Side-chain swaps in a nanobody against a DUF7673 family protein

Target, a DUF7673 family protein from Pseudomonadota: MAHLIEQMAYVGQTPWHGLGNQLSACKSTKGAEALTRLITIAKRDTGQSKRVADFLLSWWNATSCGGFDLTDLWSVDAEIADDMLVVIGLIRETRAYPDTLGTEVHAQFKALVALWRPALCDA

Starting nanobody (VHH): QVKLEESGGGLVQAGGSLRLSCAASGSTSSILSMGWFRQAPGKEREFVADIFFSGGLTYYADSVKGRFTIYRDNYKNTVYLQMNSLKPEDTAVYYCNAFIVDTLASYWGQGTQVTVSS

In silico complex, binder last:
């Protein structure tokens, strides 16, 4: 498990170009940019990175990954909380799970699962 | 290095069925999940279905729920996509995808053509 966190740190150094136009079903550029920033933060090894991952994975699959405690908005930087609010708007407008938003979003969320939900990785 | 080999595509009449297969070989010990995307001409590659190797959790695009079933062979790194009640809108190149924990990366097959005639 700690080994996977270290692997995510190496992956975080690899160029990540953001979502660009892969969210073709979504018309919000601000939503795509906020999501890109949150994914980048969620790949770091910090307490607020964990809270960002909890937020994102609750959208992907709350049953398997757990929900998001709303009071964690108090425990992240204001810029991060603002981006969470923007992504909530994105979720509301697109009515879609992350897996269906494009190949890059799919890969990024799989990386977050590998990092933060190791029980789903065990066979 | 993971290598994906797809099969099972072809021409079928609307309402018909096809089964796609994808066999993973090479460094396969840490497959998190395998799944299928599809791409129609002039469109982005879109998600179809996914299966996690641990626990067998499955996910489907809304457009295929109830018609398509993804499952795996418990004894090898092969996944299948059973496609029933096919519609012309399902016409696309279908790509197998695998996500590998050790590399934190997605790997893709070459694609198999599915054509559904009206």
């Amino acid at each position: 498990m700690a080994h996977l966190i270290e692997q995510m740190a190496y992956v975080g150094q690899t160029p990540w170009h953001g979502l660009g136009n892969q969210l073709s079903a979504c018309k919000s550029t601000k939503g795509a940019e906020a999501l890109t920033r949150l994914i980048t933060i969620a790949k770091r090894d910090t307490g607020q990175s964990k809270r960002v991952a909890d937020f994102l994975l609750s959208w992907w699959n709350a049953t398997s990954c757990g929900g998001f405690d709303l009071t964690d908005l108090w425990s992240v930087d204001a810029e991060i909380a603002d981006d969470m609010l923007v992504v909530i708007g994105l979720i509301r407008e697109t009515r879609a799970y992350p897996d269906t938003l494009g190949t890059e979003v799919h890969a990024q969320f799989k990386a977050l699962v590998a990092l933060w939900r190791p029980a789903l990785c065990d066979a | 290095q993971v290598k994906l080999e797809e099969s099972g595509g072809g021409l079928v009449q609307a309402g018909g069925s096809l089964r796609l297969s994808c066999a993973a070989s090479g460094s396969t010990s840490s497959i998190l999940s395998m799944g299928w995307f599809r791409q129609a001409p002039g469109k982005e590659r879109e998600f179809v279905a996914d299966i996690f190797f641990s626990g067998g959790l499955t996910y489907y695009a809304d457009s295929v729920k109830g018609r398509f079933t993804i499952y795996r062979d418990n004894y090898k790194n092969t996944v299948y996509l059973q496609m029933n009640s096919l519609k012309p809108e399902d016409t696309a190149v279908y790509y197998c995808n695998a996500f590998i924990v050790d590399t934190l990366a997605s790997y893709w097959g070459q694609g198999t053509q599915v054509t559904v005639s009206s």

The site was mostly helical. Target K110 lay at its centre, surrounded by binder L32, S33, D50, F52 and F99 from all three CDR loops. The binder's framework covered target D99, T100, T103 and H106, while CDR2 reached target W60, N61 and D122. Residues are numbered sequentially along each chain, without an antibody scheme. All structures and binding outcomes here were computed predictions, not measurements.

Round 1. The swaps L32->F in CDR1 and N97->T in CDR3 gave a poorer predicted binder than the start, which remained the incumbent. F32 kept the leucine's packing against target K110 and C121 and added V113 and A114. T97 lost a faint contact with target H106, and binder F99 left target A107. The wider packing did not explain the decline.

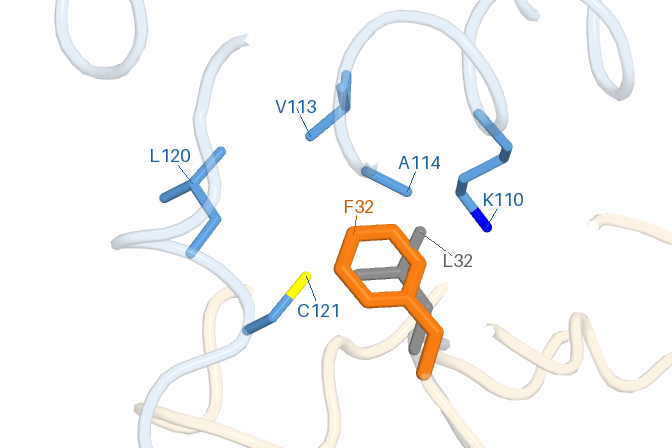
L32->F near target K110, V113, A114 and C121, with the old side chain gray, the new one orange and target residues blue. Each close-up shows one of several predicted models, with close polar atoms joined by dashes; a bond that most other predictions lack is treated as absent in the text.

Round 2. With S54->D in CDR2 and V101->K in CDR3, the design was a poorer predicted binder. K101 formed a salt bridge with target D122 and a hydrogen bond to the C121 backbone. D54, however, lost the serine's hydrogen bond to the target D122 backbone and put a carboxylate near that acidic residue, which may have outweighed the gains.

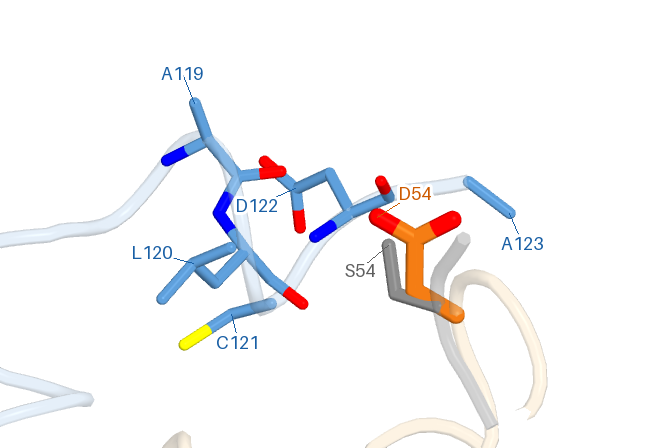
S54->D beside target residues A119 to A123.

Round 3. Pairing S33->E in CDR1 with N97->Q produced a far poorer predicted binder, which could not be placed reliably on the target. Binder S33 had hydrogen-bonded to target K110, and binder N97 had grazed H106. Glutamate complements lysine in charge, but both replacements were longer and may have lacked room.

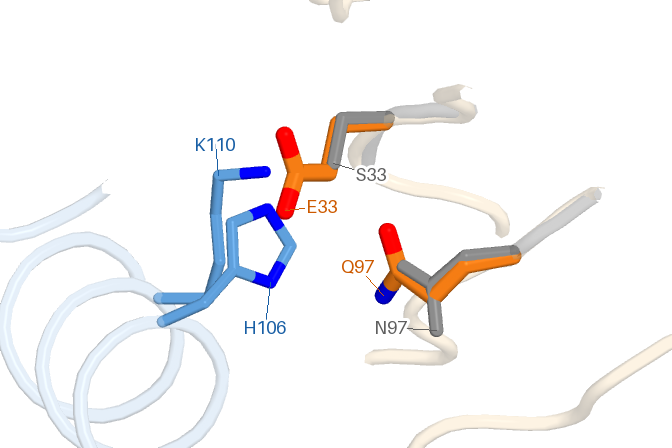
S33->E and N97->Q overlaid on the earlier pose, with target H106 and K110.

Round 4. F52->V and Y59->W, both in CDR2, made a better predicted binder, and it became the incumbent. V52 kept the contact with target W60 but gave up K110. W59 lost the tyrosine's hydrogen bond to target N61, yet still lay against W60 and N61 and now reached target Y97. Binder S54 also gained packing against target L120. The broad indole may have suited this partly aromatic patch, though neither swap was tested alone.

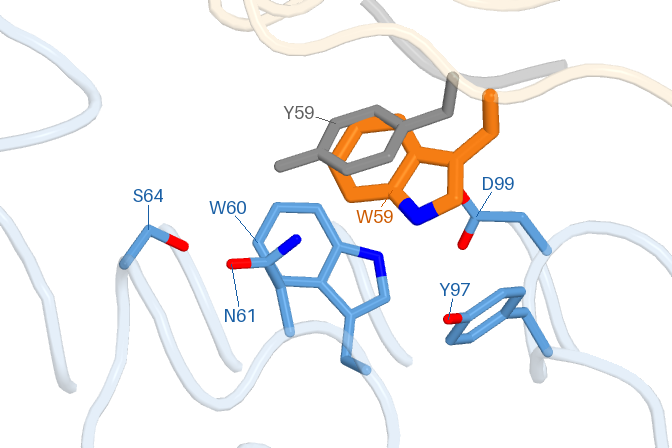
Y59->W among target W60, N61, S64, Y97 and D99.

Round 5. L32->D and V52->M turned the new incumbent into a far poorer predicted binder, with no dependable bound structure. Binder L32 had rested against target K110, V113 and C121, and V52 against W60. Burying a carboxylate in the leucine's largely nonpolar surroundings was probably costly, although the methionine may have contributed.

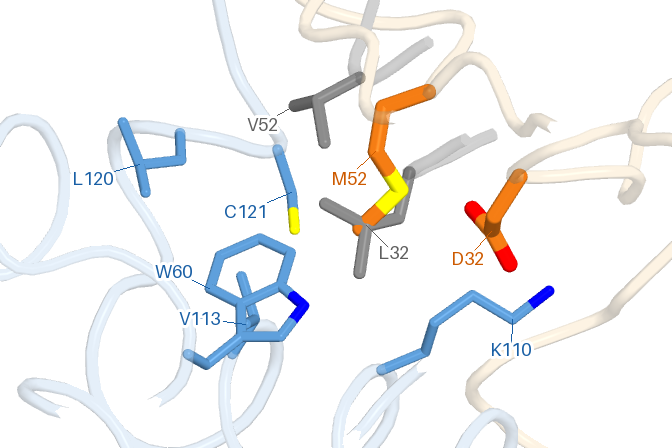
V52->M and L32->D with target W60, K110, V113, L120 and C121.

Round 6. L32->F was combined with the reversal W59->Y, and the result was a far poorer predicted binder. Its placement was uncertain. The swaps altered the packing against target K110, V113 and C121 and removed the indole from target W60, N61 and Y97. Binder F32 and Y59 had held a pose in round 1, alongside F52 and T97, so their effect probably depended on the other residues present.

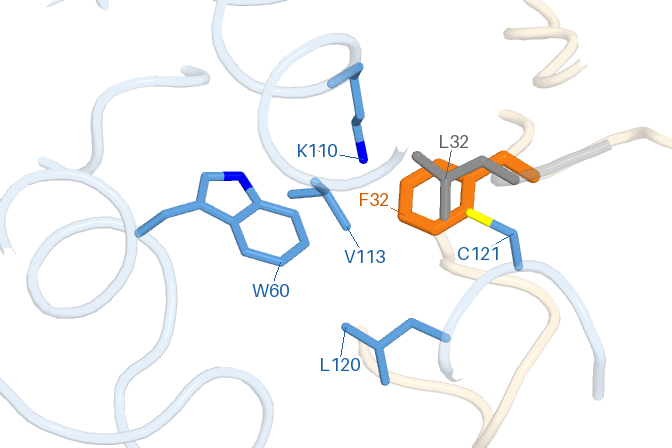
L32->F with target W60, K110, V113, L120 and C121.

Round 7. The CDR2 swaps V52->L and S54->T yielded a better predicted binder, which took over as the incumbent. The longer L52 spanned target W60 and L120. T54 kept the packing against target L120 and hydrogen-bonded to the backbones of L120 and D122. Binder W59 meanwhile traded target Y97 for K110 and D99, hydrogen-bonding to the latter. Together, the swaps plausibly secured the target's C-terminal stretch with added nonpolar surface and a well-placed hydroxyl.

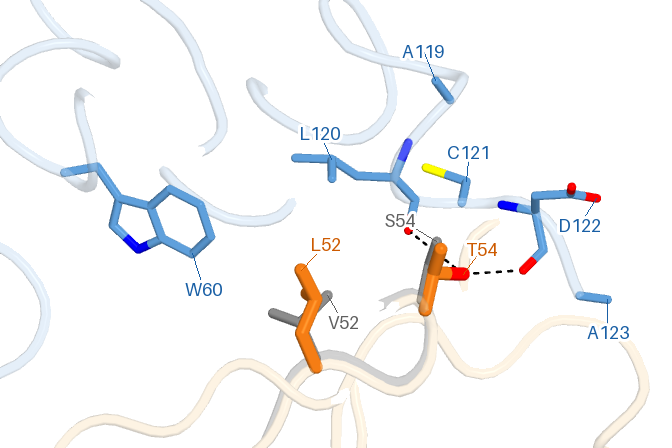
S54->T and V52->L beside target W60 and residues A119 to A123.

Round 8. L32->V with L104->Y in CDR3 gave a far poorer predicted binder, lacking a credible pose. Binder L104, initially against target Q7, M8 and V11, by now only brushed A114. Valine may have been too short to replace L32 against target K110, V113 and C121, or tyrosine may have disturbed CDR3.

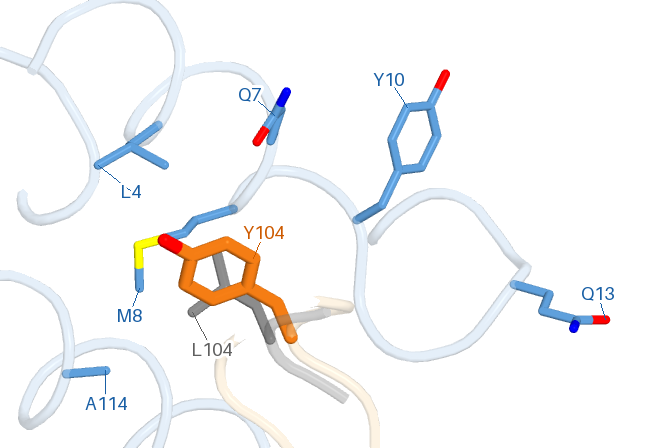
L104->Y with target L4, Q7, M8, Y10, Q13 and A114.

Round 9. The variant carrying L32->R and, in CDR3, F99->M was a far poorer predicted binder. No reliable complex emerged. Arginine would have brought positive charge close to target K110, while methionine removed the ring that had covered target A107, K110 and A111. Either could have been responsible.

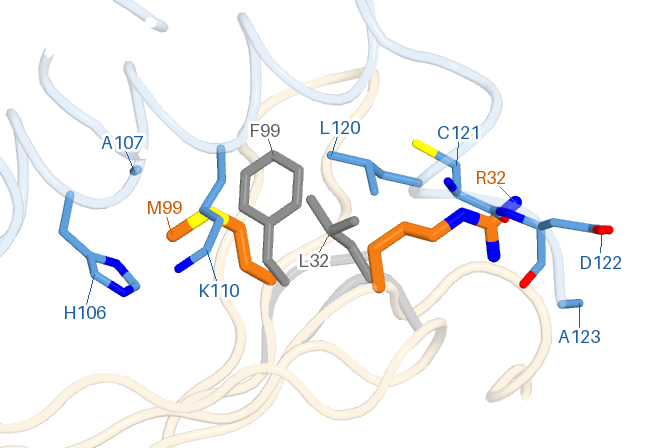
L32->R and F99->M overlaid on the earlier pose, near target A107, K110 and C121.

Round 10. Introducing L57->P in CDR2 and N97->F left a far poorer predicted binder with no settled position. Binder L57 had only skimmed target N61 and S64, as N97 had H106, so lost contacts explained little. Proline may have strained the backbone, or phenylalanine may have crowded the interface.

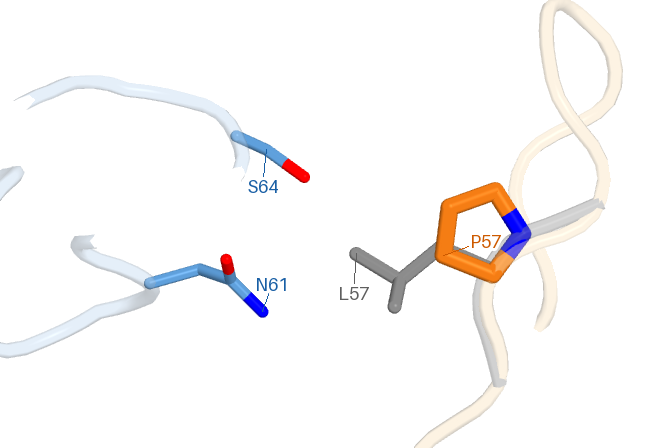
L57->P overlaid on the earlier pose, beside target N61 and S64.

Round 11. L32->I and L52->M made the design a far poorer predicted binder, and its pose became unreliable. Both swaps preserved hydrophobicity. Shape may therefore have mattered where binder L32 met target K110, V113 and C121, or where L52 bridged target W60 and L120.

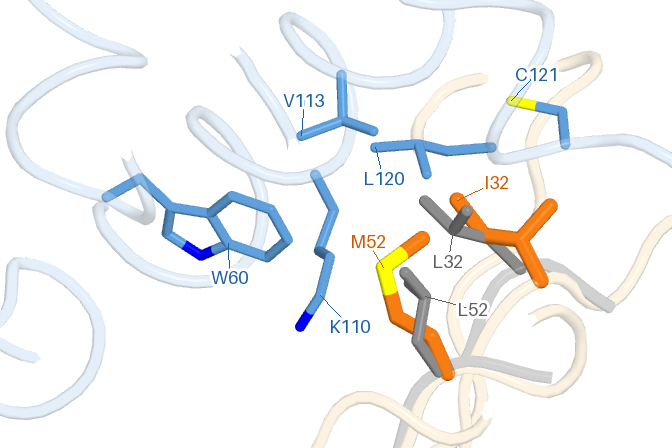
L32->I and L52->M overlaid on the earlier pose, with target W60, K110, V113, L120 and C121.

Round 12. S33->E, this time with S106->M in CDR3, gave a far poorer predicted binder that could not be positioned with confidence. Binder S106 had made only marginal contact with target H106 and A107. The parallel with round 3 suggested that glutamate could not replace the small serine at target K110, without isolating that swap.

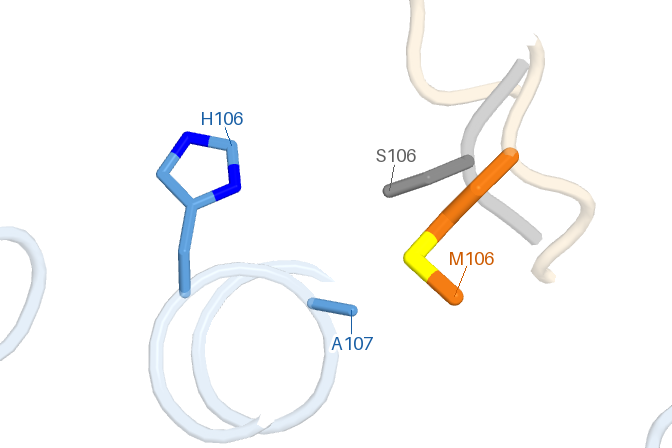
S106->M overlaid on the earlier pose, beside target H106 and A107.

Round 13. After D50->E in CDR2 and F99->D, the nanobody was a far poorer predicted binder, with no trustworthy pose. Binder D50 had formed a salt bridge with target K110 and a hydrogen bond with H106, despite lying near the target's acidic D99. A longer acid may have upset that arrangement, while the second swap put a charge where a ring had covered target A107 and A111.

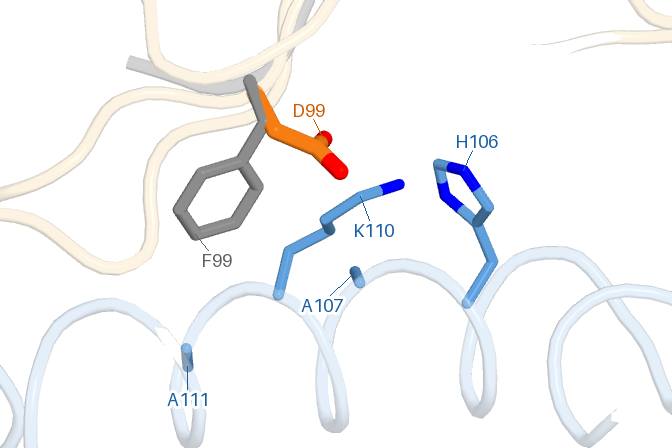
F99->D overlaid on the earlier pose, with target H106, A107, K110 and A111.

Round 14. L57->T together with F99->L resulted in a far poorer predicted binder, whose contacts could not be assigned. Since binder L57 had hardly engaged the target, the likelier cause was that leucine could not reproduce the flat ring's fit over target A107, K110 and A111.

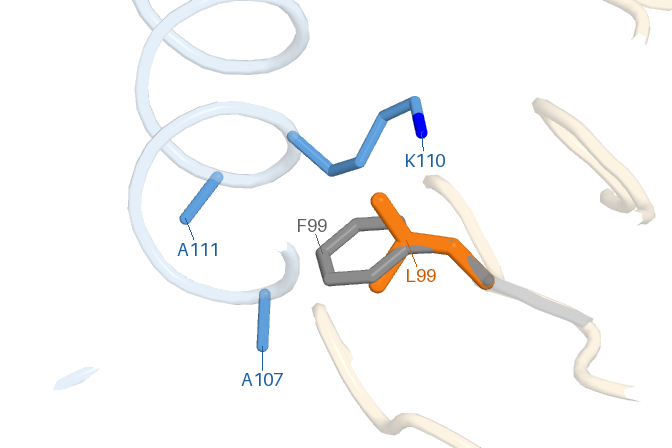
F99->L overlaid on the earlier pose, against target A107, K110 and A111.

Round 15. The combination of D50->W and L52->M was a far poorer predicted binder, without a well-defined complex. Tryptophan removed the charge partner of target K110 and probably crowded H106. Methionine at binder position 52 had now accompanied three large declines, always with another swap.

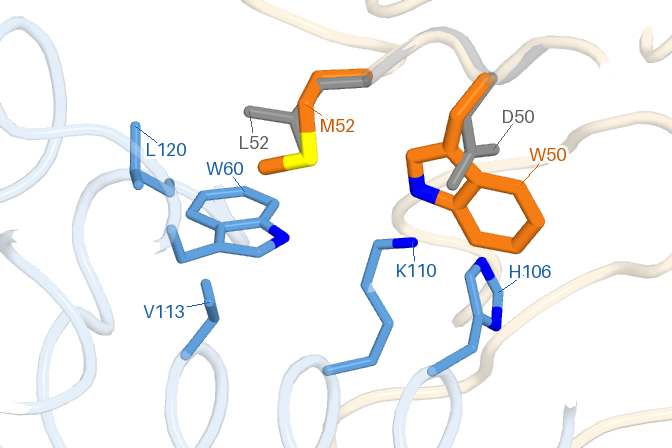
D50->W and L52->M overlaid on the earlier pose, near target W60, H106, K110 and L120.

Round 16. D50->S and T54->P produced a far poorer predicted binder, although this one retained a pose. S50 only grazed target H106 and K110, losing both the hydrogen bond and the salt bridge, and binder S33 also lost its bond to K110. P54 lay against target L120 and C121 but had no hydroxyl to offer the backbone. Losing polar contacts at both places probably accounted for the decline.

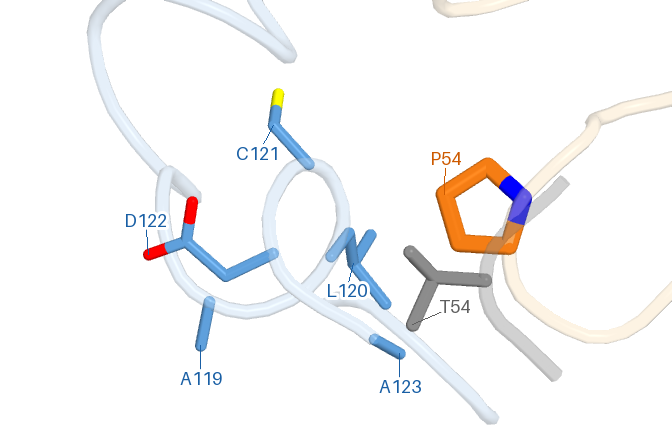
T54->P beside target residues A119 to A123.

The round 7 incumbent was the best design overall, differing from the start by F52->L, S54->T and Y59->W, all in CDR2. It was a far better predicted binder than the start, and its interface was modelled with moderate confidence.

Final nanobody: QVKLEESGGGLVQAGGSLRLSCAASGSTSSILSMGWFRQAPGKEREFVADILFTGGLTWYADSVKGRFTIYRDNYKNTVYLQMNSLKPEDTAVYYCNAFIVDTLASYWGQGTQVTVSS

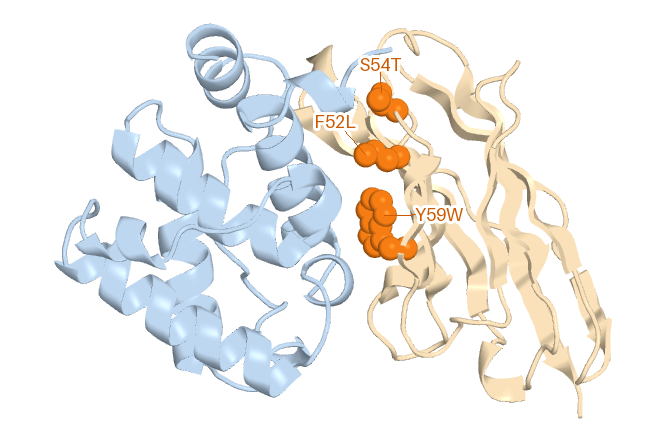
The final complex, with the target pale blue, the binder pale orange and side chains that differ from the start as orange spheres.

For this target, the predictions favored enclosing K110 with a short acid at binder position 50, a small hydroxyl at 33, leucine at 32 and an aromatic ring at 99. In CDR2 they also favored leucine at 52 across target W60 and L120, threonine at 54 to bond with the target's L120 and D122 backbone, and tryptophan at 59 against target W60, D99 and K110. Binder framework residues F37, R45, F47 and W108 covered the region around target T103 and were never varied.

The predictions disfavored designs that replaced binder L32, D50 or F99, even conservatively, and those with glutamate at 33, methionine at 52 or no hydroxyl at 54. Designs altered at the lightly engaged binder positions 57 and 97 also fared poorly. Because every swap came with a partner, these preferences at single positions remain inferences.